Fitting a Small Protein to a TetR/AcrR Regulator

A helical surface that mixes charged, polar and nonpolar side chains poses a chemical problem: a binder must cover the oily parts while compensating any polar groups it strips of water. Here that surface belonged to a TetR/AcrR family transcriptional regulator from Bacillales. All structures and binding effects below were inferred by computation rather than observed.

The target sequence was: MAYRQGLDKQSVLLAAVELADQVGIEQVTLAALAEKLNVKTPSLYNHIKGLPGLRRALALHGLVQLKETLKESVVGKSGDDALMAAGLAYLAFVRRHPGLYEATLIANDMAATDAELQELATSIVSLMLRMLEALQLEPEAALHTVRGFRSIVHGFATLEGRYGFRMALDRDESFHRLLSTYLKGLRSS

The starting minibinder, of 63 residues, was: MPRPLTDEELKRKAREAGFRVDMDEGELQFLLRRAHADAASSSSTAEANRKAVAFLLELLRGW

Co-folded model of the target and the binder:
């Protein structure tokens, strides 16, 4: 028999992640979170500063998780193999945590005035640039490639997740073909 | 004739644009190296300086 967990910041955050992934970030409210945790809504204020504070905590957590996912995926890999592994890991992250991922997207506006969010967002870009170093791209081309990489995974994952693909094609094969073609194109530039 | 901006001058420009540069030193040095590398293709020092600042700001805007 599992012991009932006391209310702390970690347990509130994890419940919020589960809720976001189940119902979508826009449906996460303090009332819904309090119900999930079996507490009164005022009890949450000891741990989070309203809905904006909750969304900030989710965004921070999501960016940390995305960064760690990308870092882990490339261990022992190099070149195109590393970038393919990172793309597959990014896609898997969005599949597993669609609501948490949405929270990271909403955070873009907050990052302009929030140093912790800014630092995390910058560190993900720098991680991608380090992965791209083996391709020896021109510096500006490398930054455009970071945007392109993110756009490919985001576009595939959100089309797949929000609407689904109707054709019976293997989705993993489609993604692999897409990213592989993009990576080959980078070496031709 | 203008000279290439130093790391300290680049950080100052970032702060003037509203960004904080209070991060891990190794991370900051990586960002500065990338900004200088971007500027290296410029036809003049003035253009190089503008590009280095612009590139650093793009990096600081983030993911």
């Amino acid at each position: 028999m599992a012991y009932r967990q006391g209310l702390d910041k970690q347990s509130v955050l994890l419940a919020a992640v589960e809720l976001a992934d189940q119902v979508g970030i826009e449906q996460v409210t303090l009332a819904a979170l309090a119900e999930k945790l079996n507490v009164k809504t005022p009890s949450l204020y000891n741990h989070i500063k309203g809905l904006p504070g909750l969304r900030r905590a989710l965004a921070l957590h999501g960016l940390v998780q995305l960064k760690e996912t990308l870092k882990e995926s490339v261990v022992g890999k190099s070149g195109d193999d590393a970038l393919m592994a990172a793309g597959l890991a990014y896609l898997a992250f969005v599949r597993r945590h669609p609501g948490l991922y949405e929270a990271t997207l909403i955070a873009n506006d907050m990052a302009a005035t929030d140093a912790e969010l800014q630092e995390l967002a910058t560190s993900i870009v720098s991680l991608m640039l380090r992965m791209l170093e083996a391709l020896q791209l021109e510096p500006e081309a490398a930054l455009h490639t970071v945007r392109g990489f993110r756009s490919i995974v985001h576009g595939f994952a959100t089309l797949e997740g929000r609407y689904g693909f109707r054709m019976a094609l293997d989705r993993d094969e489609s993604f692999h073909r897409l990213l592989s073609t993009y990576l080959k194109g980078l070496r031709s530039s | 004739m203008p000279r290439p901006l130093t790391d300290e001058e680049l950080k100052r420009k970032a702060r003037e644009a509203g960004f904080r540069v209070d991060m891990d030193e190794g991370e900051l040095q990586f960002l500065l190296r990338r900004a200088h590398a971007d500027a290296a293709s410029s036809s003049s020092t003035a253009e190089a300086n503008r590009k280095a600042v612009a590139f650093l700001l793009e990096l600081l805007r983030g993911w």

Each variant was made from the best design so far, called the parent. Residues named with numbers up to 63 are the binder's, and higher numbers are the target's.

Asp22 to Asn, in a loop, was predicted to be neutral for binding. Neither the starting design nor the variant could be placed reliably on the target, and the swap was set aside.

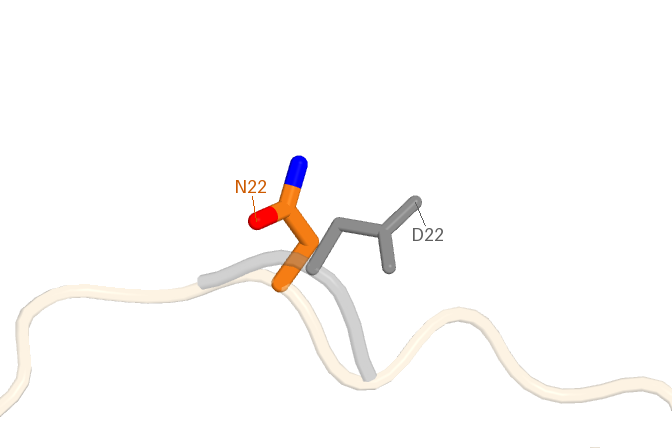
Asp22 to Asn, with no target residue near enough to draw; close-ups show the old side chain gray, the new one orange and target residues blue. Here and below, any dashes link polar atoms that lie close in one sampled model; the description keeps to bonds found in a majority of the models.

The Phe19 to Arg variant's predicted grip was looser than before. A loop ring became a positive side chain, but without a dependable bound structure, no contact explained the loss.

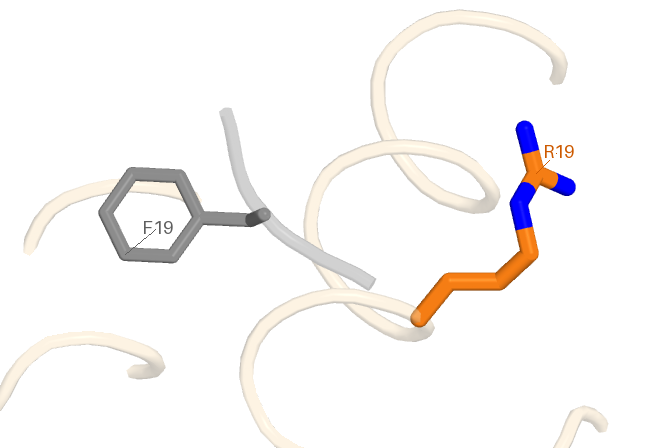
Phe19 to Arg, with the old binder laid onto the new pose and no target residue nearby.

For Gly62 to Trp, the computed result was a loss of binding relative to the parent. This put bulk into the terminal loop, but the binder's placement remained uncertain, as did the cause.

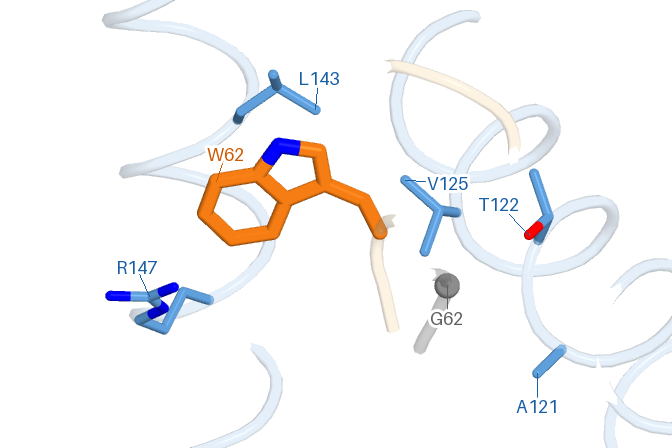
Gly62 to Trp, with target Ala121, Thr122, Val125, Leu143 and Arg147.

Asp38 to Phe amounted to a large upgrade in predicted binding. The binder now took a well-defined position, with the new ring on its second helix resting against target Pro139 and Glu140. Proline offers a good surface for an aromatic ring, and removing aspartate may also have relieved repulsion from Glu140. This variant became the parent.

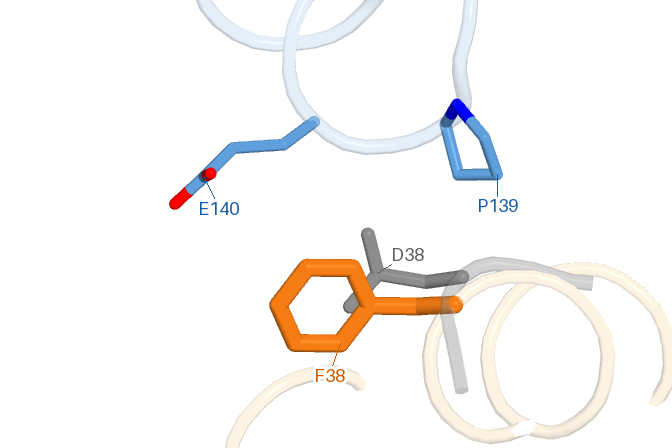
Asp38 to Phe, with target Pro139 and Glu140.

For Glu27 to Tyr, the modelled binding verdict was strongly unfavorable. Glu27, also on the second helix, had made a hydrogen bond to target Ser126 and a salt bridge with Arg130. Bulky, uncharged tyrosine cannot form that bridge, which may explain why the variant no longer docked convincingly.

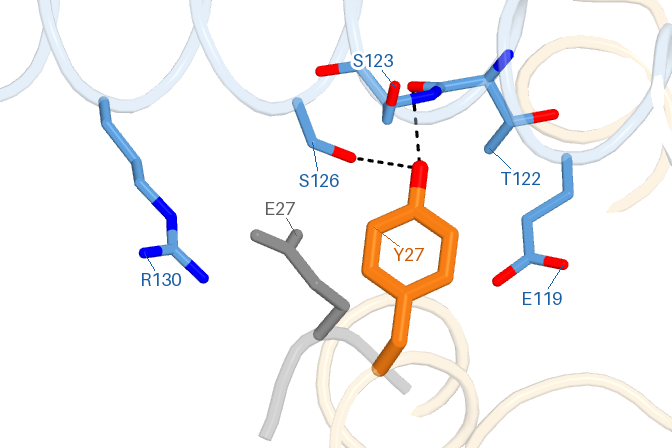
Glu27 to Tyr, with target residues including Ser126 and Arg130.

Ala37 to Pro was predicted to be unfavorable for binding. Both side chains only grazed target Pro139, but neighboring Phe38 lost its contact with Glu140. Proline lacks the backbone hydrogen that a helix needs, so it probably distorted the support for the ring.

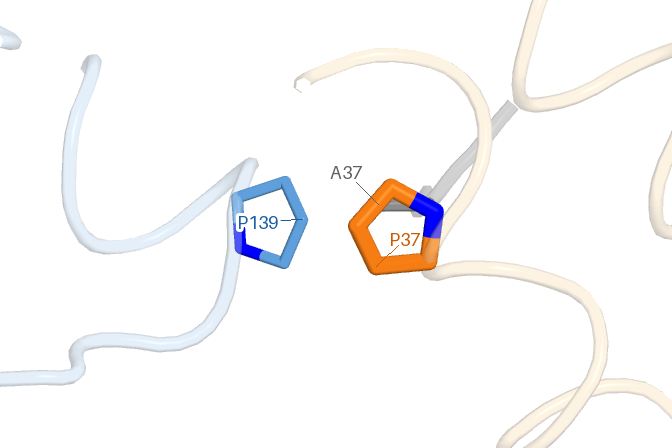
Ala37 to Pro, with target Pro139.

The Phe19 to Asp variant's expected grip was far looser than before. The parent's ring lay against target Gln118, whereas the variant had no reliable placement. Since arginine had also fared poorly here, the loss of nonpolar bulk seemed a likelier cause than the sign of the charge.

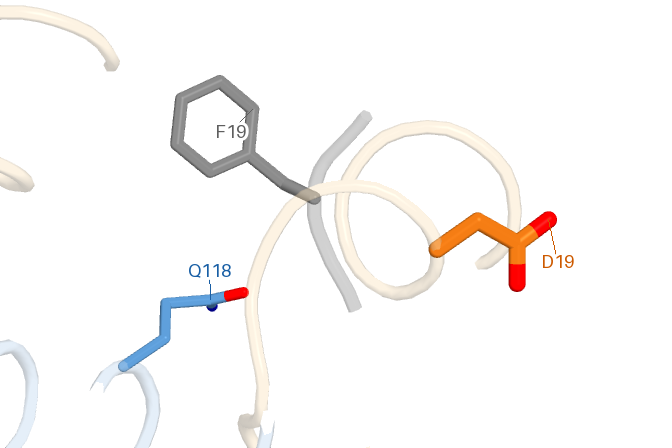
Phe19 to Asp, laid onto the parent's pose, with target Gln118.

With Glu27 to Lys, computed binding fell below the parent's. The bonds to target Ser126 and Arg130 disappeared, and the new positive charge sat near target Lys67. Reversing the charge apparently traded attraction for repulsion.

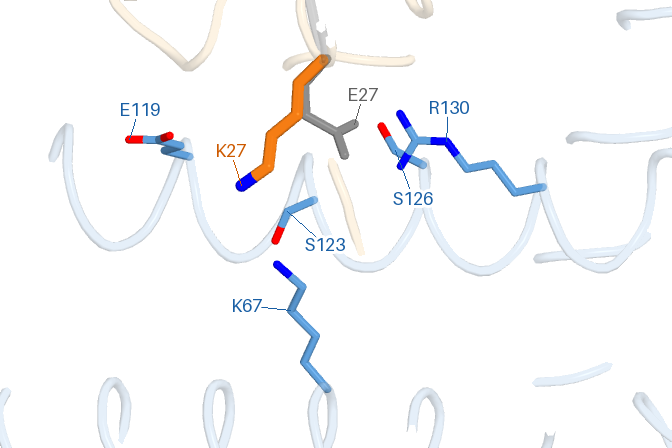
Glu27 to Lys, with target residues including Lys67, Ser126 and Arg130.

Phe19 to Leu, Glu27 to Tyr and Trp63 to Gln together were a large downgrade to predicted binding. In the parent, terminal Trp63 nestled among target Leu66, Tyr90, Ala121, Ile124, Val125, Met128, Val146 and Arg150, with backbone hydrogen bonds to Ala121 and Arg150. The variant could not be positioned with confidence. Glutamine would suit that mostly nonpolar pocket poorly, but Tyr27 had been very damaging alone, so the cost of the other swaps remained unknown.

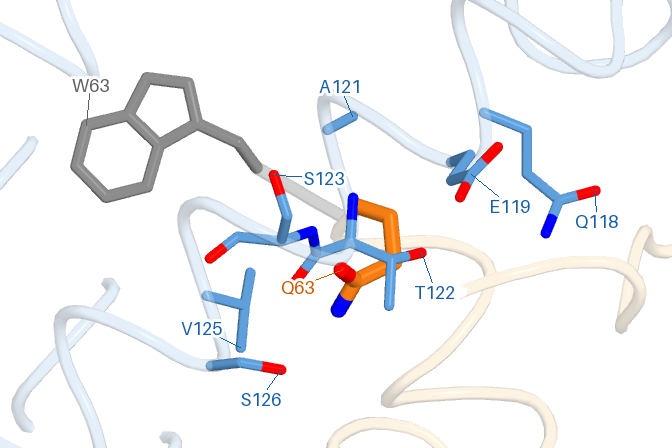
Trp63 to Gln, laid onto the parent's pose, with target residues including Ala121, Thr122 and Val125.

When Asp22 to Asn was tried again, now alongside Phe38, the predicted binding verdict was favorable. Aspartate had made no lasting contact, whereas Asn22 formed a backbone hydrogen bond to target Glu119. The loop also rearranged: Phe19 moved from Gln118 to Thr122, Val21 settled against Gln118 and Glu119, and Arg20 released Ala115 and Gln118. Removing a negative charge plausibly eased the approach to Glu119, a benefit that may have required an already docked binder. This variant became the parent.

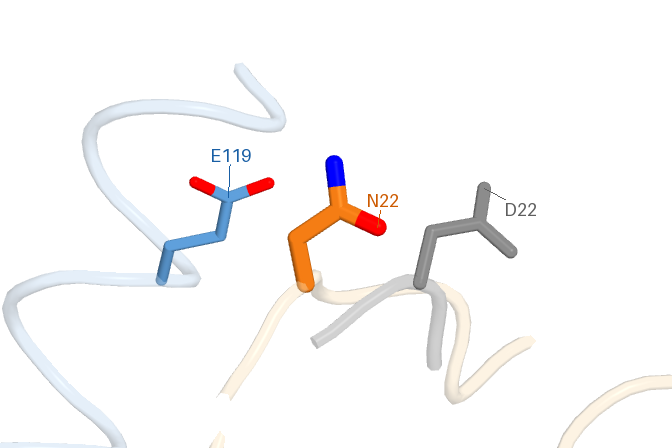
Asp22 to Asn, with target Glu119.

The combination of Glu16 to Arg, Met23 to Leu and Phe38 to Asn was strongly unfavorable for modelled binding. Glu16, on the first helix, had no stable contact, Met23 lay against target Thr122, and Phe38 covered Pro139, Glu140 and Leu143. No trustworthy bound arrangement survived. Losing the ring was a plausible cause, although this variant did not isolate it.

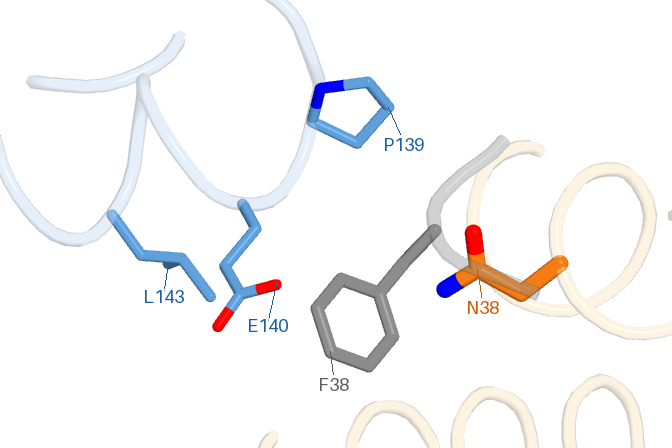
Phe38 to Asn, laid onto the parent's pose, with target Pro139, Glu140 and Leu143.

The Ser43 to Gly variant's computed grip was looser than the parent's. Neither loop residue held the target, yet Phe19 shifted back from Thr122 to Gln118 and Val21 lost its packing, while Arg20 met Ala115 and Phe30 met Ser126. Glycine may have added flexibility, but the contacts offered no direct explanation.

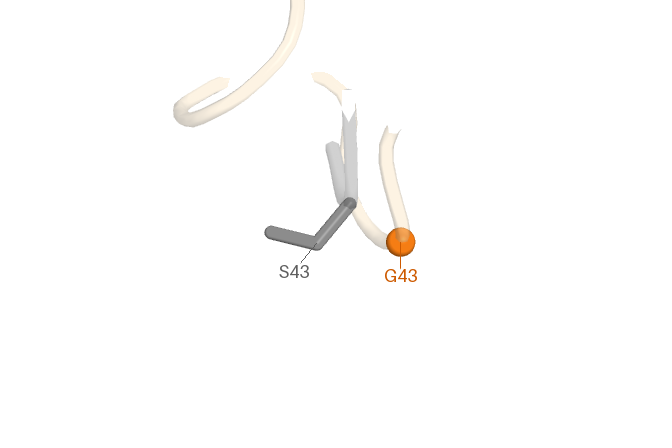
Ser43 to Gly, with no target residue near enough to draw.

For Arg61 to Lys, the predicted result was rough parity in binding. Arginine, on the third helix, merely brushed target Ala121, and lysine made no persistent contact. With the charge preserved, little seemed to be at stake, and the parent was kept.

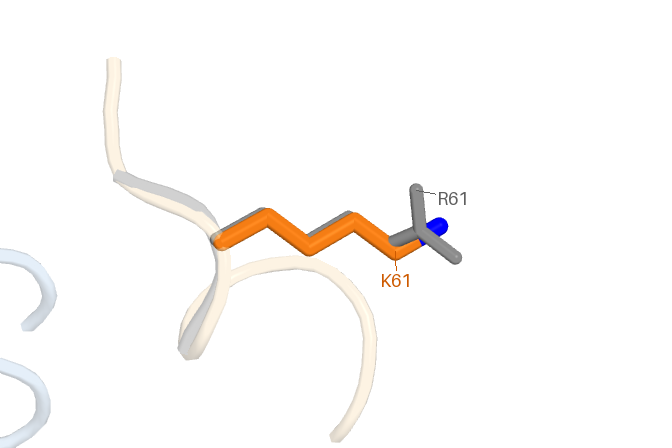
Arg61 to Lys, with no target residue in drawing range.

Glu27 to Asn was a downgrade to expected binding. Asparagine kept the hydrogen bond to target Ser126 but lost glutamate's packing against Ser123 and Ser126, and binder residues 19 to 21 reverted to their earlier contacts. The hydrogen bond alone was apparently insufficient. Length or negative charge probably mattered too, although this parent showed no salt bridge from Glu27.

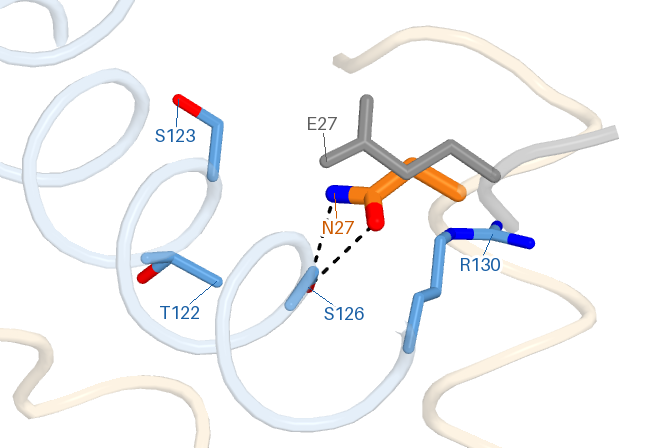
Glu27 to Asn, with target Thr122, Ser123, Ser126 and Arg130.

For Lys13 to Glu, His36 to Arg and Leu57 to Ile, one on each helix, the computed binding verdict was unfavorable. None of these positions steadily touched the target before or after. Elsewhere, Phe19 left Thr122 and Val21 lost its packing on Gln118 and Glu119, while Arg20 and Phe30 gained contacts. The effect seemed indirect and could not be assigned to one swap.

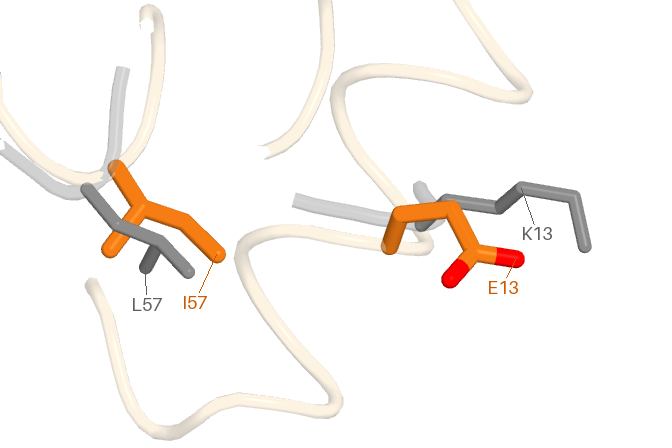
Lys13 to Glu and Leu57 to Ile, with the old binder laid onto the new pose and no target residue nearby.

The combination of Lys11 to Val, Met23 to Phe and Arg34 to Gln was favorable for predicted binding. In the loop, Phe23 kept methionine's contact with target Thr122 and also reached Glu119. Position 11 made no steady contact, and position 34 still only skimmed Leu129 and Pro139, exchanging Ala142 for Glu133. Phe19 returned to Gln118, and Arg20 leaned against Ala115 and Glu119 as Val21 gave up its packing. The broad ring may have helped, but the gain belonged to the three swaps together, and all were kept.

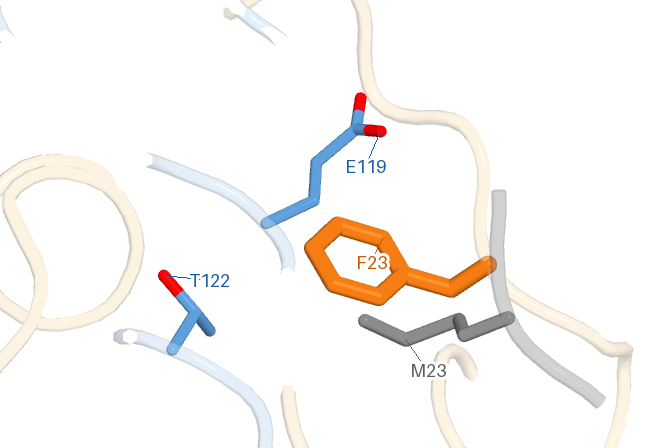
Met23 to Phe, with target Glu119 and Thr122.

This last variant was the best overall and was predicted to bind far better than the start, through a confidently modelled interface. It carried Lys11 to Val, Asp22 to Asn, Met23 to Phe, Arg34 to Gln and Asp38 to Phe.

Its sequence was: MPRPLTDEELVRKAREAGFRVNFDEGELQFLLRQAHAFAASSSSTAEANRKAVAFLLELLRGW

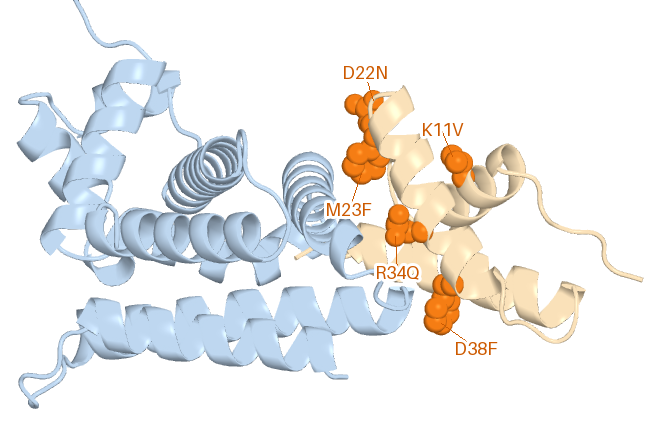
The final complex, with the target pale blue, the binder pale orange and side chains that differ from the start as orange spheres.

For this target, the predictions favored an aromatic ring at binder position 38, against Pro139 and Glu140, and glutamate at 27, within reach of Ser126 and Arg130. In the loop facing Gln118, Glu119 and Thr122, they favored phenylalanine at 19, neutral asparagine at 22 and, less certainly, phenylalanine at 23. The modelled interface also rested on Trp63 in its largely nonpolar pocket, on packing by Phe30, Leu31, Phe55 and Leu59, and on salt bridges from Arg20 to Glu119 and Arg33 to Glu133, though none of these was tested alone. The predictions disfavored either charge at 19, tyrosine, lysine or asparagine at 27, proline at 37, a small polar residue at 38 and glycine at 43.